# Editing a minibinder against a Rhizobiaceae phosphohydrolase

The target is a phosphohydrolase from Rhizobiaceae, possibly a single domain of the protein.

Target sequence: MSTILINTGRRVDPFNLMDYSFTAEELLKPLAKLCRYTGHTSRFYSVAEHTVHLINAVPMHLKRAVALHDLNEGLTNDLPRPFKQRLPDYVAFENSVQQHIFRLFDEPWENMAAIAEYDYRICADEMAQLFDEPYILPDAEPLGVHIIGWEWQVAETKLRNSFKFLGLL

Starting minibinder: NIEDELLSRGGMKKMIKKLEELIKAADEGNDEKLKKMLKELKKMMEDGDDLDAIFELMDEIQEYIEEEEIAQ

The two are predicted to dock like this:
């Protein structure tokens, strides 16, 4: 039996993640140290920073769904979309973990669809600002977010404070 | 600490209620600058668009409170 060790010292079965109750603190901490774009950006850019910017860009009633939408990556890491397209069992599993997290925090799963446009549009801001040659994402109106590249400690603190504000901690 | 008081838990509804109590206390203490900053914070929280701005104003209010405590 193979297990993974998470930041609280627990060992969890990675094939039965839906059998566990995770705290928001356990899941948000890795996000501050996970690189977006597989680390190809011109500077460090974390999943946590992405999440904070997206929270600030969506209407209030969608902010909890945004806060939760990538928490599964604290367990399964971030895999680029082209790879997922060839791994349908992985995508189904990832979806199941995401739904489990939404249920743990009593957030309607329907809101995942509602945030998808914002999640796509912020990529326009990110791609224009985080590469040596700015990339203009076609057919996506940027959200107008200024991308910083926070150090992980800053990103973690801001994400935690956002979670506290939203009642997730 | 004002951030701890407001962020303790219970979400927006409870934070607004605590903030209204703090505004009343500032009014009773004749601290018009504190009252104005707390009212601005309440409006920003009700609007709910920019959490970074909300947290920055919380920091400003905390600095003001600490300056008053030192001056006493």
């Amino acid at each position: 039996m193979s297990t993974i060790l998470i930041n609280t010292g627990r060992r969890v079965d990675p094939f039965n993640l839906m059998d566990y109750s995770f705290t928001a603190e356990e899941l948000l901490k890795p996000l501050a140290k996970l690189c977006r774009y597989t680390g190809h950006t011109s500077r460090f850019y974390s999943v946590a920073e992405h999440t904070v910017h997206l929270i600030n860009a969506v209407p209030m009633h969608l902010k909890r769904a945004v806060a939760l939408h990538d928490l599964n990556e604290g367990l399964t890491n971030d895999l680029p979309r082209p790879f997922k397209q060839r791994l349908p069992d992985y995508v189904a599993f990832e979806n199941s973990v995401q739904q489990h997290i939404f249920r743990l925090f009593d957030e309607p799963w329907e809101n995942m669809a509602a945030i998808a446009e914002y999640d796509y549009r912020i990529c326009a801001d990110e791609m224009a600002q985080l590469f040596d040659e700015p990339y203009i994402l076609p057919d996506a109106e940027p959200l107008g977010v200024h991308i910083i590249g926070w150090e992980w400690q800053v990103a973690e603190t801001k994400l935690r404070n956002s979670f506290k504000f939203l009642g997730l901690l | 600490n004002i951030e701890d008081e407001l962020l303790s838990r219970g979400g927006m509804k409870k934070m607004i209620k605590k903030l209204e109590e703090l505004i009343k206390a500032a009014d009773e203490g004749n601290d018009e600058k504190l009252k104005k900053m707390l009212k601005e914070l309440k409006k920003m929280m009700e609007d709910g668009d920019d959490l970074d701005a909300i947290f920055e104003l919380m920091d400003e209010i905390q600095e003001y409170i600490e300056e008053e405590e030192i001056a006493q």

Every structure, and every gain, loss or lack of change described here, was estimated by computation rather than measured.

## The start of helix 4 and the loop before it

The first round changed D to I at position 52, and predicted affinity was much higher. The starting design had no reliable placement on the target. With the edit, I52, in the binder's fourth helix, lay against target V52, N56 and W150, and its backbone made a hydrogen bond to N56. Valine and tryptophan offer a nonpolar surface, which probably suited isoleucine far better than a carboxylate that is costly to strip of water. This design became the incumbent, the best so far and the basis for the next edit.

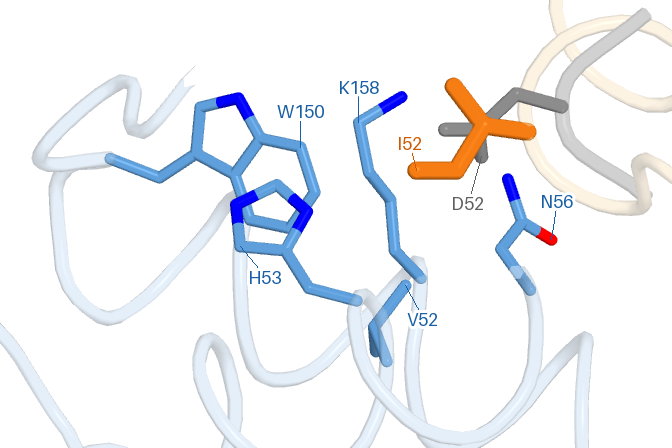
D to I at binder position 52 near target V52, N56 and W150, with the old side chain gray, the new one orange and target residues blue. Each close-up shows one of several predicted models, with close polar atoms joined by dashes; the description keeps to bonds found in a majority of the models.

Round 2 tried I to W at position 52, which was predicted to impair binding severely. The contacts with target V52, N56 and W150 gave way to a model with no dependable docking. Being hydrophobic was evidently not enough, and the large, rigid indole may not have fitted where isoleucine did. I52 stayed.

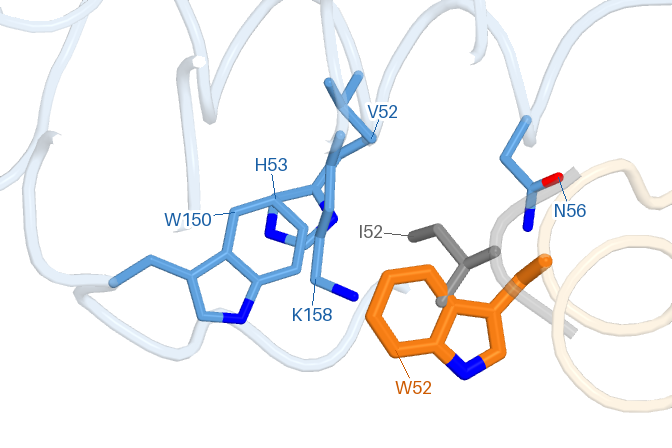
I to W at binder position 52, with target V52, N56 and W150.

In round 3, D to L at position 50 was predicted to be highly damaging. Binder D50, in the loop leading into helix 4, had been hydrogen-bonded to target N56, and the leucine variant could not be placed with confidence. A leucine side chain cannot accept a hydrogen bond, so this position probably needed a polar partner for the asparagine. The aspartate was retained.

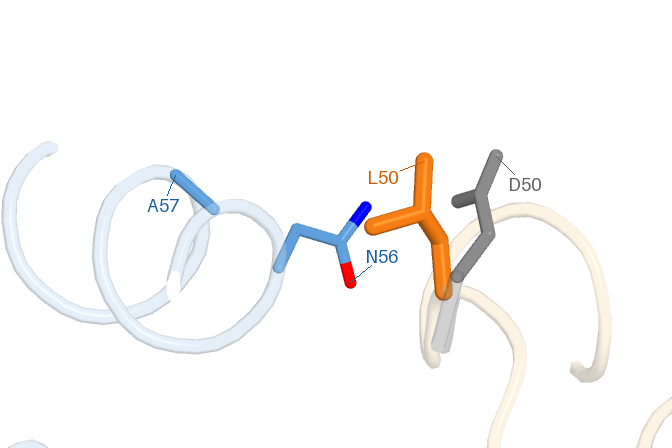
D to L at binder position 50, laid onto the earlier design's pose beside target N56 and A57.

## Helices 1 and 4 and the adjoining loop

Round 4 combined E to A at position 3 with E to D at position 56, and the pair was predicted to improve binding. In helix 1, binder E3 had made a hydrogen bond to target N161, whereas alanine had no lasting contact. In helix 4, binder E56 had no stable partner, whereas the shorter aspartate formed a salt bridge with target K158. The new charge pair was a tempting explanation, but this round could not separate the two edits. Both entered the incumbent.

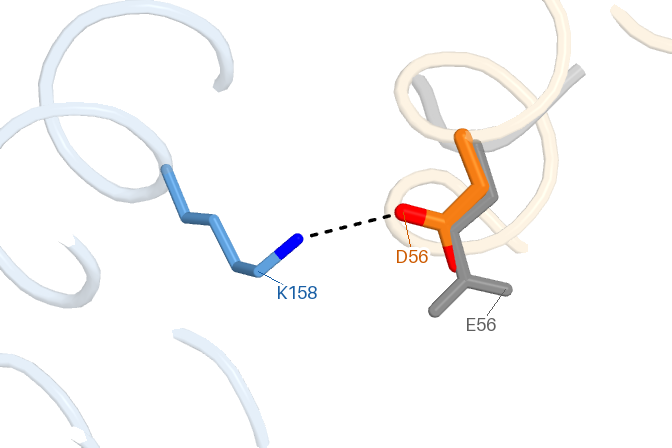
E to D at binder position 56, with target K158.

Round 5 paired D to L at position 49 with L to A at position 51, and predicted affinity fell steeply. The backbone of binder D49, in the loop, had been hydrogen-bonded to target K63. Binder L51 had rested against target K63, S162 and F165, with a backbone hydrogen bond to N56. The variant had no convincing bound arrangement. Alanine would remove much of that nonpolar contact, and leucine at 49 might have unsettled the loop, but either edit or both could have been responsible. Neither was kept.

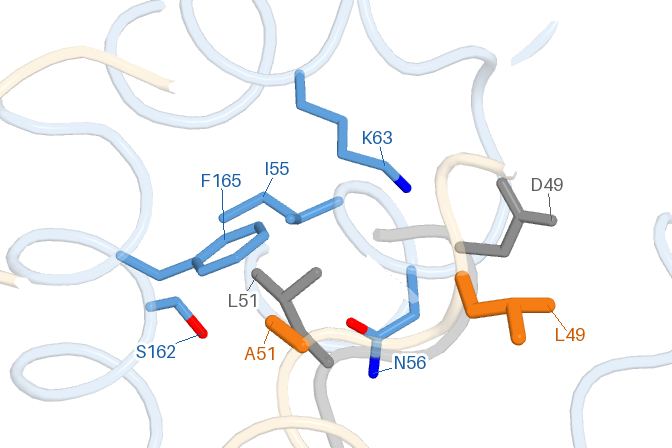
L to A at binder position 51 and D to L at position 49, with target N56, K63, S162 and F165.

F to I at position 55, in round 6, was expected to hurt binding badly. Binder F55, in helix 4, had lain across N161, S162 and F165 on a target helix, and with isoleucine the model no longer settled on a binding mode. A flat aromatic ring can cover a helical surface and meet another phenylalanine in a way that a shorter, branched side chain probably could not. F55 remained.

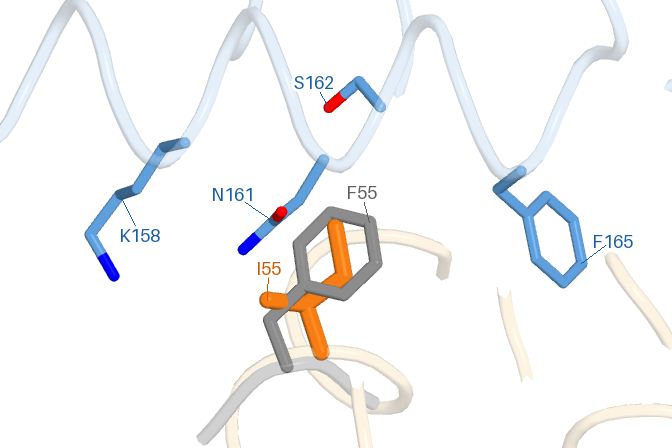
F to I at binder position 55, with target N161, S162 and F165.

Round 7 made the reversal, D to E at position 56, which was predicted to be tolerated, with essentially no change. The salt bridge to target K158 disappeared, and glutamate found no steady replacement. That bridge therefore seemed to contribute little, as is common for charge pairs exposed to water. By inference, the gain in round 4 owed more to alanine at binder position 3, although its contacts did not show why. The incumbent kept D56.

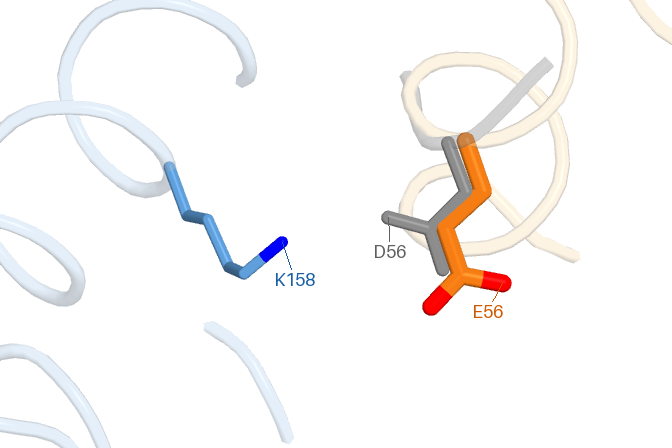
D to E at binder position 56, with target K158.

## Around target F165

In round 8, M to Q at position 12 was predicted to be advantageous. Binder M12, in helix 2, had leaned on target F165. Glutamine preserved that contact, and a hydrogen bond appeared between the two residues' backbones. Another formed between the backbones of binder G11 and target K164. Meanwhile, binder L7 left target F165, and binder I52 lost its backbone bond to target N56. Because the new bonds did not involve the glutamine amide, the benefit plausibly came from a local shift that brought the main chains together. Q12 was carried forward.

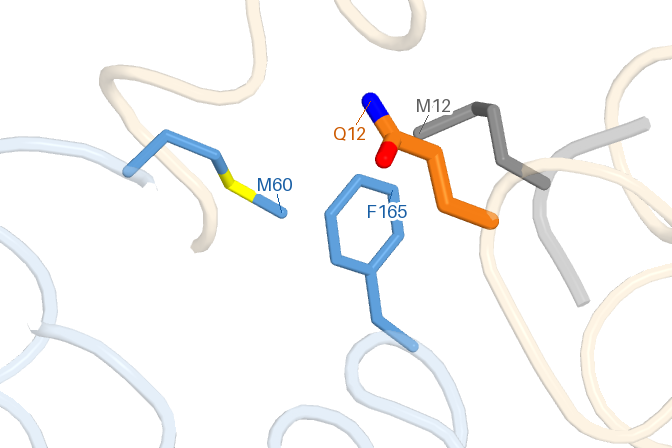
M to Q at binder position 12, with target M60 and F165.

Round 9 tested F to L at position 55, and predicted affinity was far lower. Leucine still reached target N161, but no longer S162 or F165. The backbone bonds from binder G11 and Q12 vanished, as did the contact between binder I52 and target W150. Binder L7 returned to target F165 and I52 regained its bond to target N56, evidently without making up the loss. With both leucine and isoleucine faring poorly, the ring of F55 appeared to seat the wider interface, and it stayed.

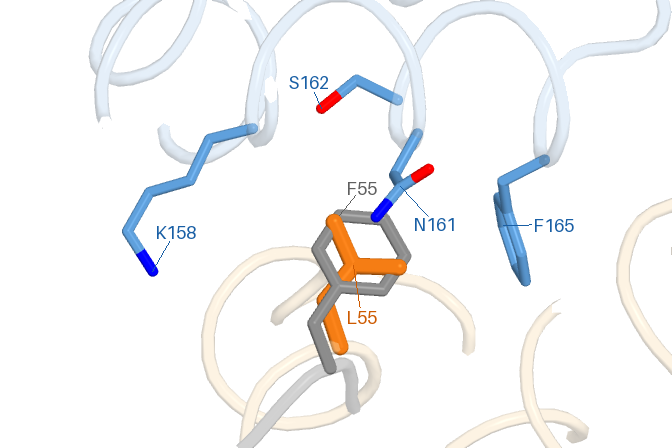
F to L at binder position 55, with target N161, S162 and F165.

## Further along helix 4

Y to D at position 64, in round 10, left predicted affinity about the same. Neither residue made a persistent contact with the target, which probably explained how so drastic a change in chemistry could pass unnoticed. The backbone bond from binder I52 to target N56 reappeared without evident benefit. The incumbent kept Y64.

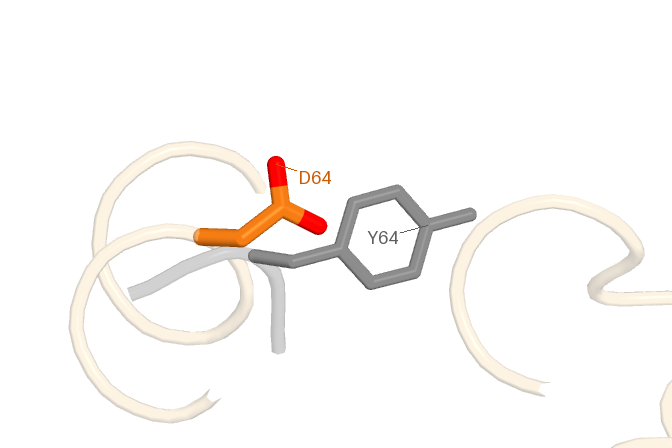
Y to D at binder position 64, with no target residue near enough to be drawn.

## Helix 1 and the nearby loop

Round 11 changed G to D at position 11, an edit predicted to impair binding. Binder G11, in the loop before helix 2, had bonded through its backbone to target K164. Aspartate held no stable contact, even with that lysine nearby, and the backbone bond from binder Q12 to target F165 also went. Binder L7 again touched target F165, and I52 again bonded to target N56. Glycine can adopt backbone angles that are difficult for other residues, and the close approach of the chains may have depended on that freedom. G11 was kept.

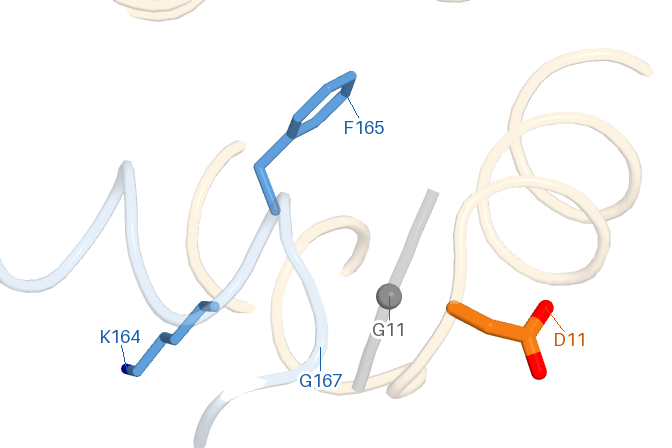
G to D at binder position 11, with target K164, F165 and G167.

In round 12, L to F at position 7 was predicted to be very damaging. Both residues sat against target N161 and K164 from helix 1, and the only other change was the return of the bond from binder I52 to target N56. The contacts did not explain the loss, though the bulkier ring may have fitted less comfortably. L7 stayed.

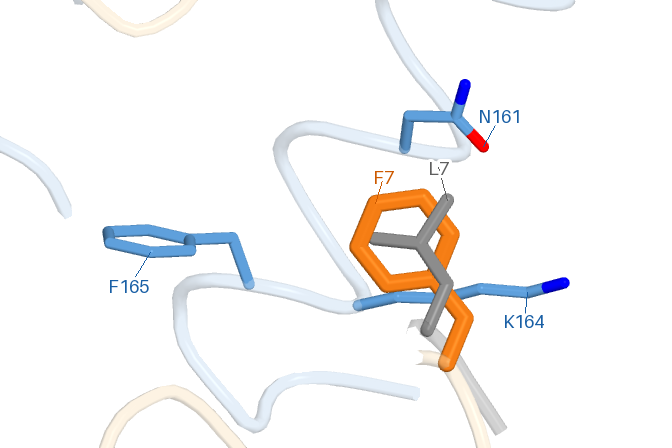
L to F at binder position 7, with target N161, K164 and F165.

Round 13 combined L to F at position 7 with D to P at position 47, and was expected to hurt binding. Binder F7 again met target N161 and K164. In helix 3, binder D47 had no regular target contact, and proline only grazed target M60. Binder I52 recovered its backbone bond to target N56 but lost touch with W150. The predicted penalty was smaller than for F7 alone, so proline may have offset part of it, but it was never tried by itself. Neither edit was adopted.

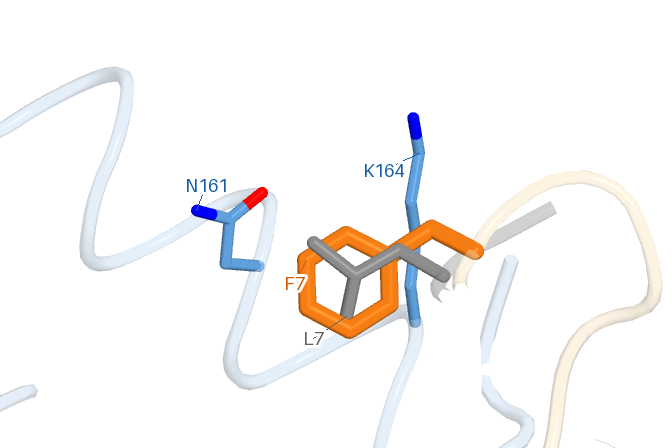
L to F at binder position 7, with target N161 and K164.

Round 14 put L to F at position 7 together with L to V at position 51, and predicted affinity dropped sharply. Binder F7 kept the same partners as leucine, target N161 and K164. Binder V51 retained the backbone bond to target N56 and the contact with F165, but touched target I55 in place of S162. Since F7 alone had already carried a large predicted cost, the result said little about valine. The incumbent was unchanged.

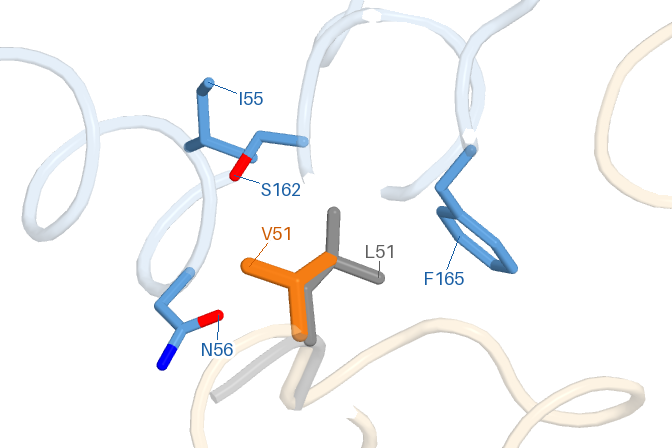
L to V at binder position 51, with target I55, N56, S162 and F165.

## The patch at target V52 and W150

In round 15, I to F at position 52 was predicted to impair binding. Phenylalanine touched the same target residues, V52, N56 and W150, and added a backbone bond to N56, but the hydrogen bond from binder D50 to that asparagine was lost. The ring may have nudged the neighboring loop out of position. Together with the aspartate and tryptophan variants, this suggested a site suited to a compact nonpolar side chain. I52 remained.

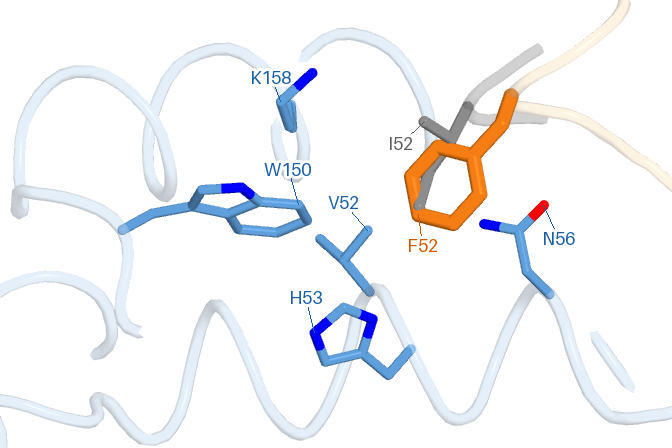
I to F at binder position 52, with target V52, N56 and W150.

## What the target wants from a binder

The best design overall was the incumbent from round 8, carrying E to A at position 3, M to Q at position 12, D to I at position 52 and E to D at position 56. It had a confidently modelled interface and was predicted to bind far better than the start.

Final sequence: NIADELLSRGGQKKMIKKLEELIKAADEGNDEKLKKMLKELKKMMEDGDDLIAIFDLMDEIQEYIEEEEIAQ

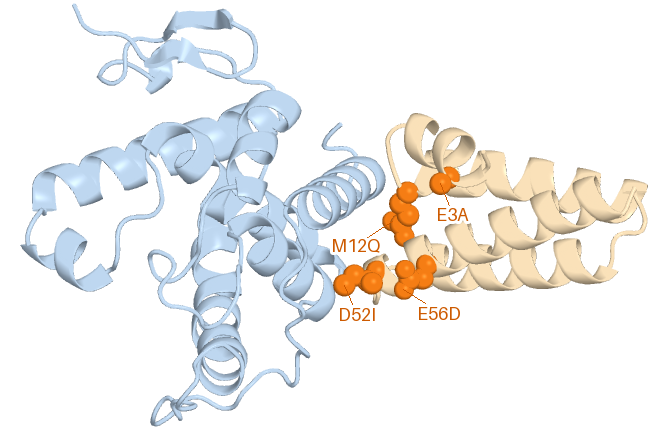
The whole final complex, with the target pale blue, the binder pale orange and side chains that differ from the start as orange spheres.

The predictions favor a binder that covers two neighboring patches. Target V52 and W150 call for a medium-sized hydrophobic residue at binder position 52, with isoleucine preferred to aspartate or the larger aromatics. Target N161, S162 and F165 call for phenylalanine at binder position 55, where smaller aliphatic residues fared poorly. Binder Q12, M15, M45, L51 and I54 completed the enclosure of target F165, although M15, M45 and I54 were never varied and L51 was changed only alongside other edits.

Around that core, the predictions favor a hydrogen-bonding side chain such as aspartate at binder position 50 for target N56, and leucine at position 7 against target N161 and K164. They also favor glycine at 11 and glutamine at 12, which allowed backbone bonds to target K164 and F165. Binder positions 56 and 64 appeared forgiving of the substitutions tried. The changes to avoid, on these predictions, are aromatic bulk at 7 or 52, aspartate at 11 or 52, a nonpolar replacement at 50, and loss of the ring at 55.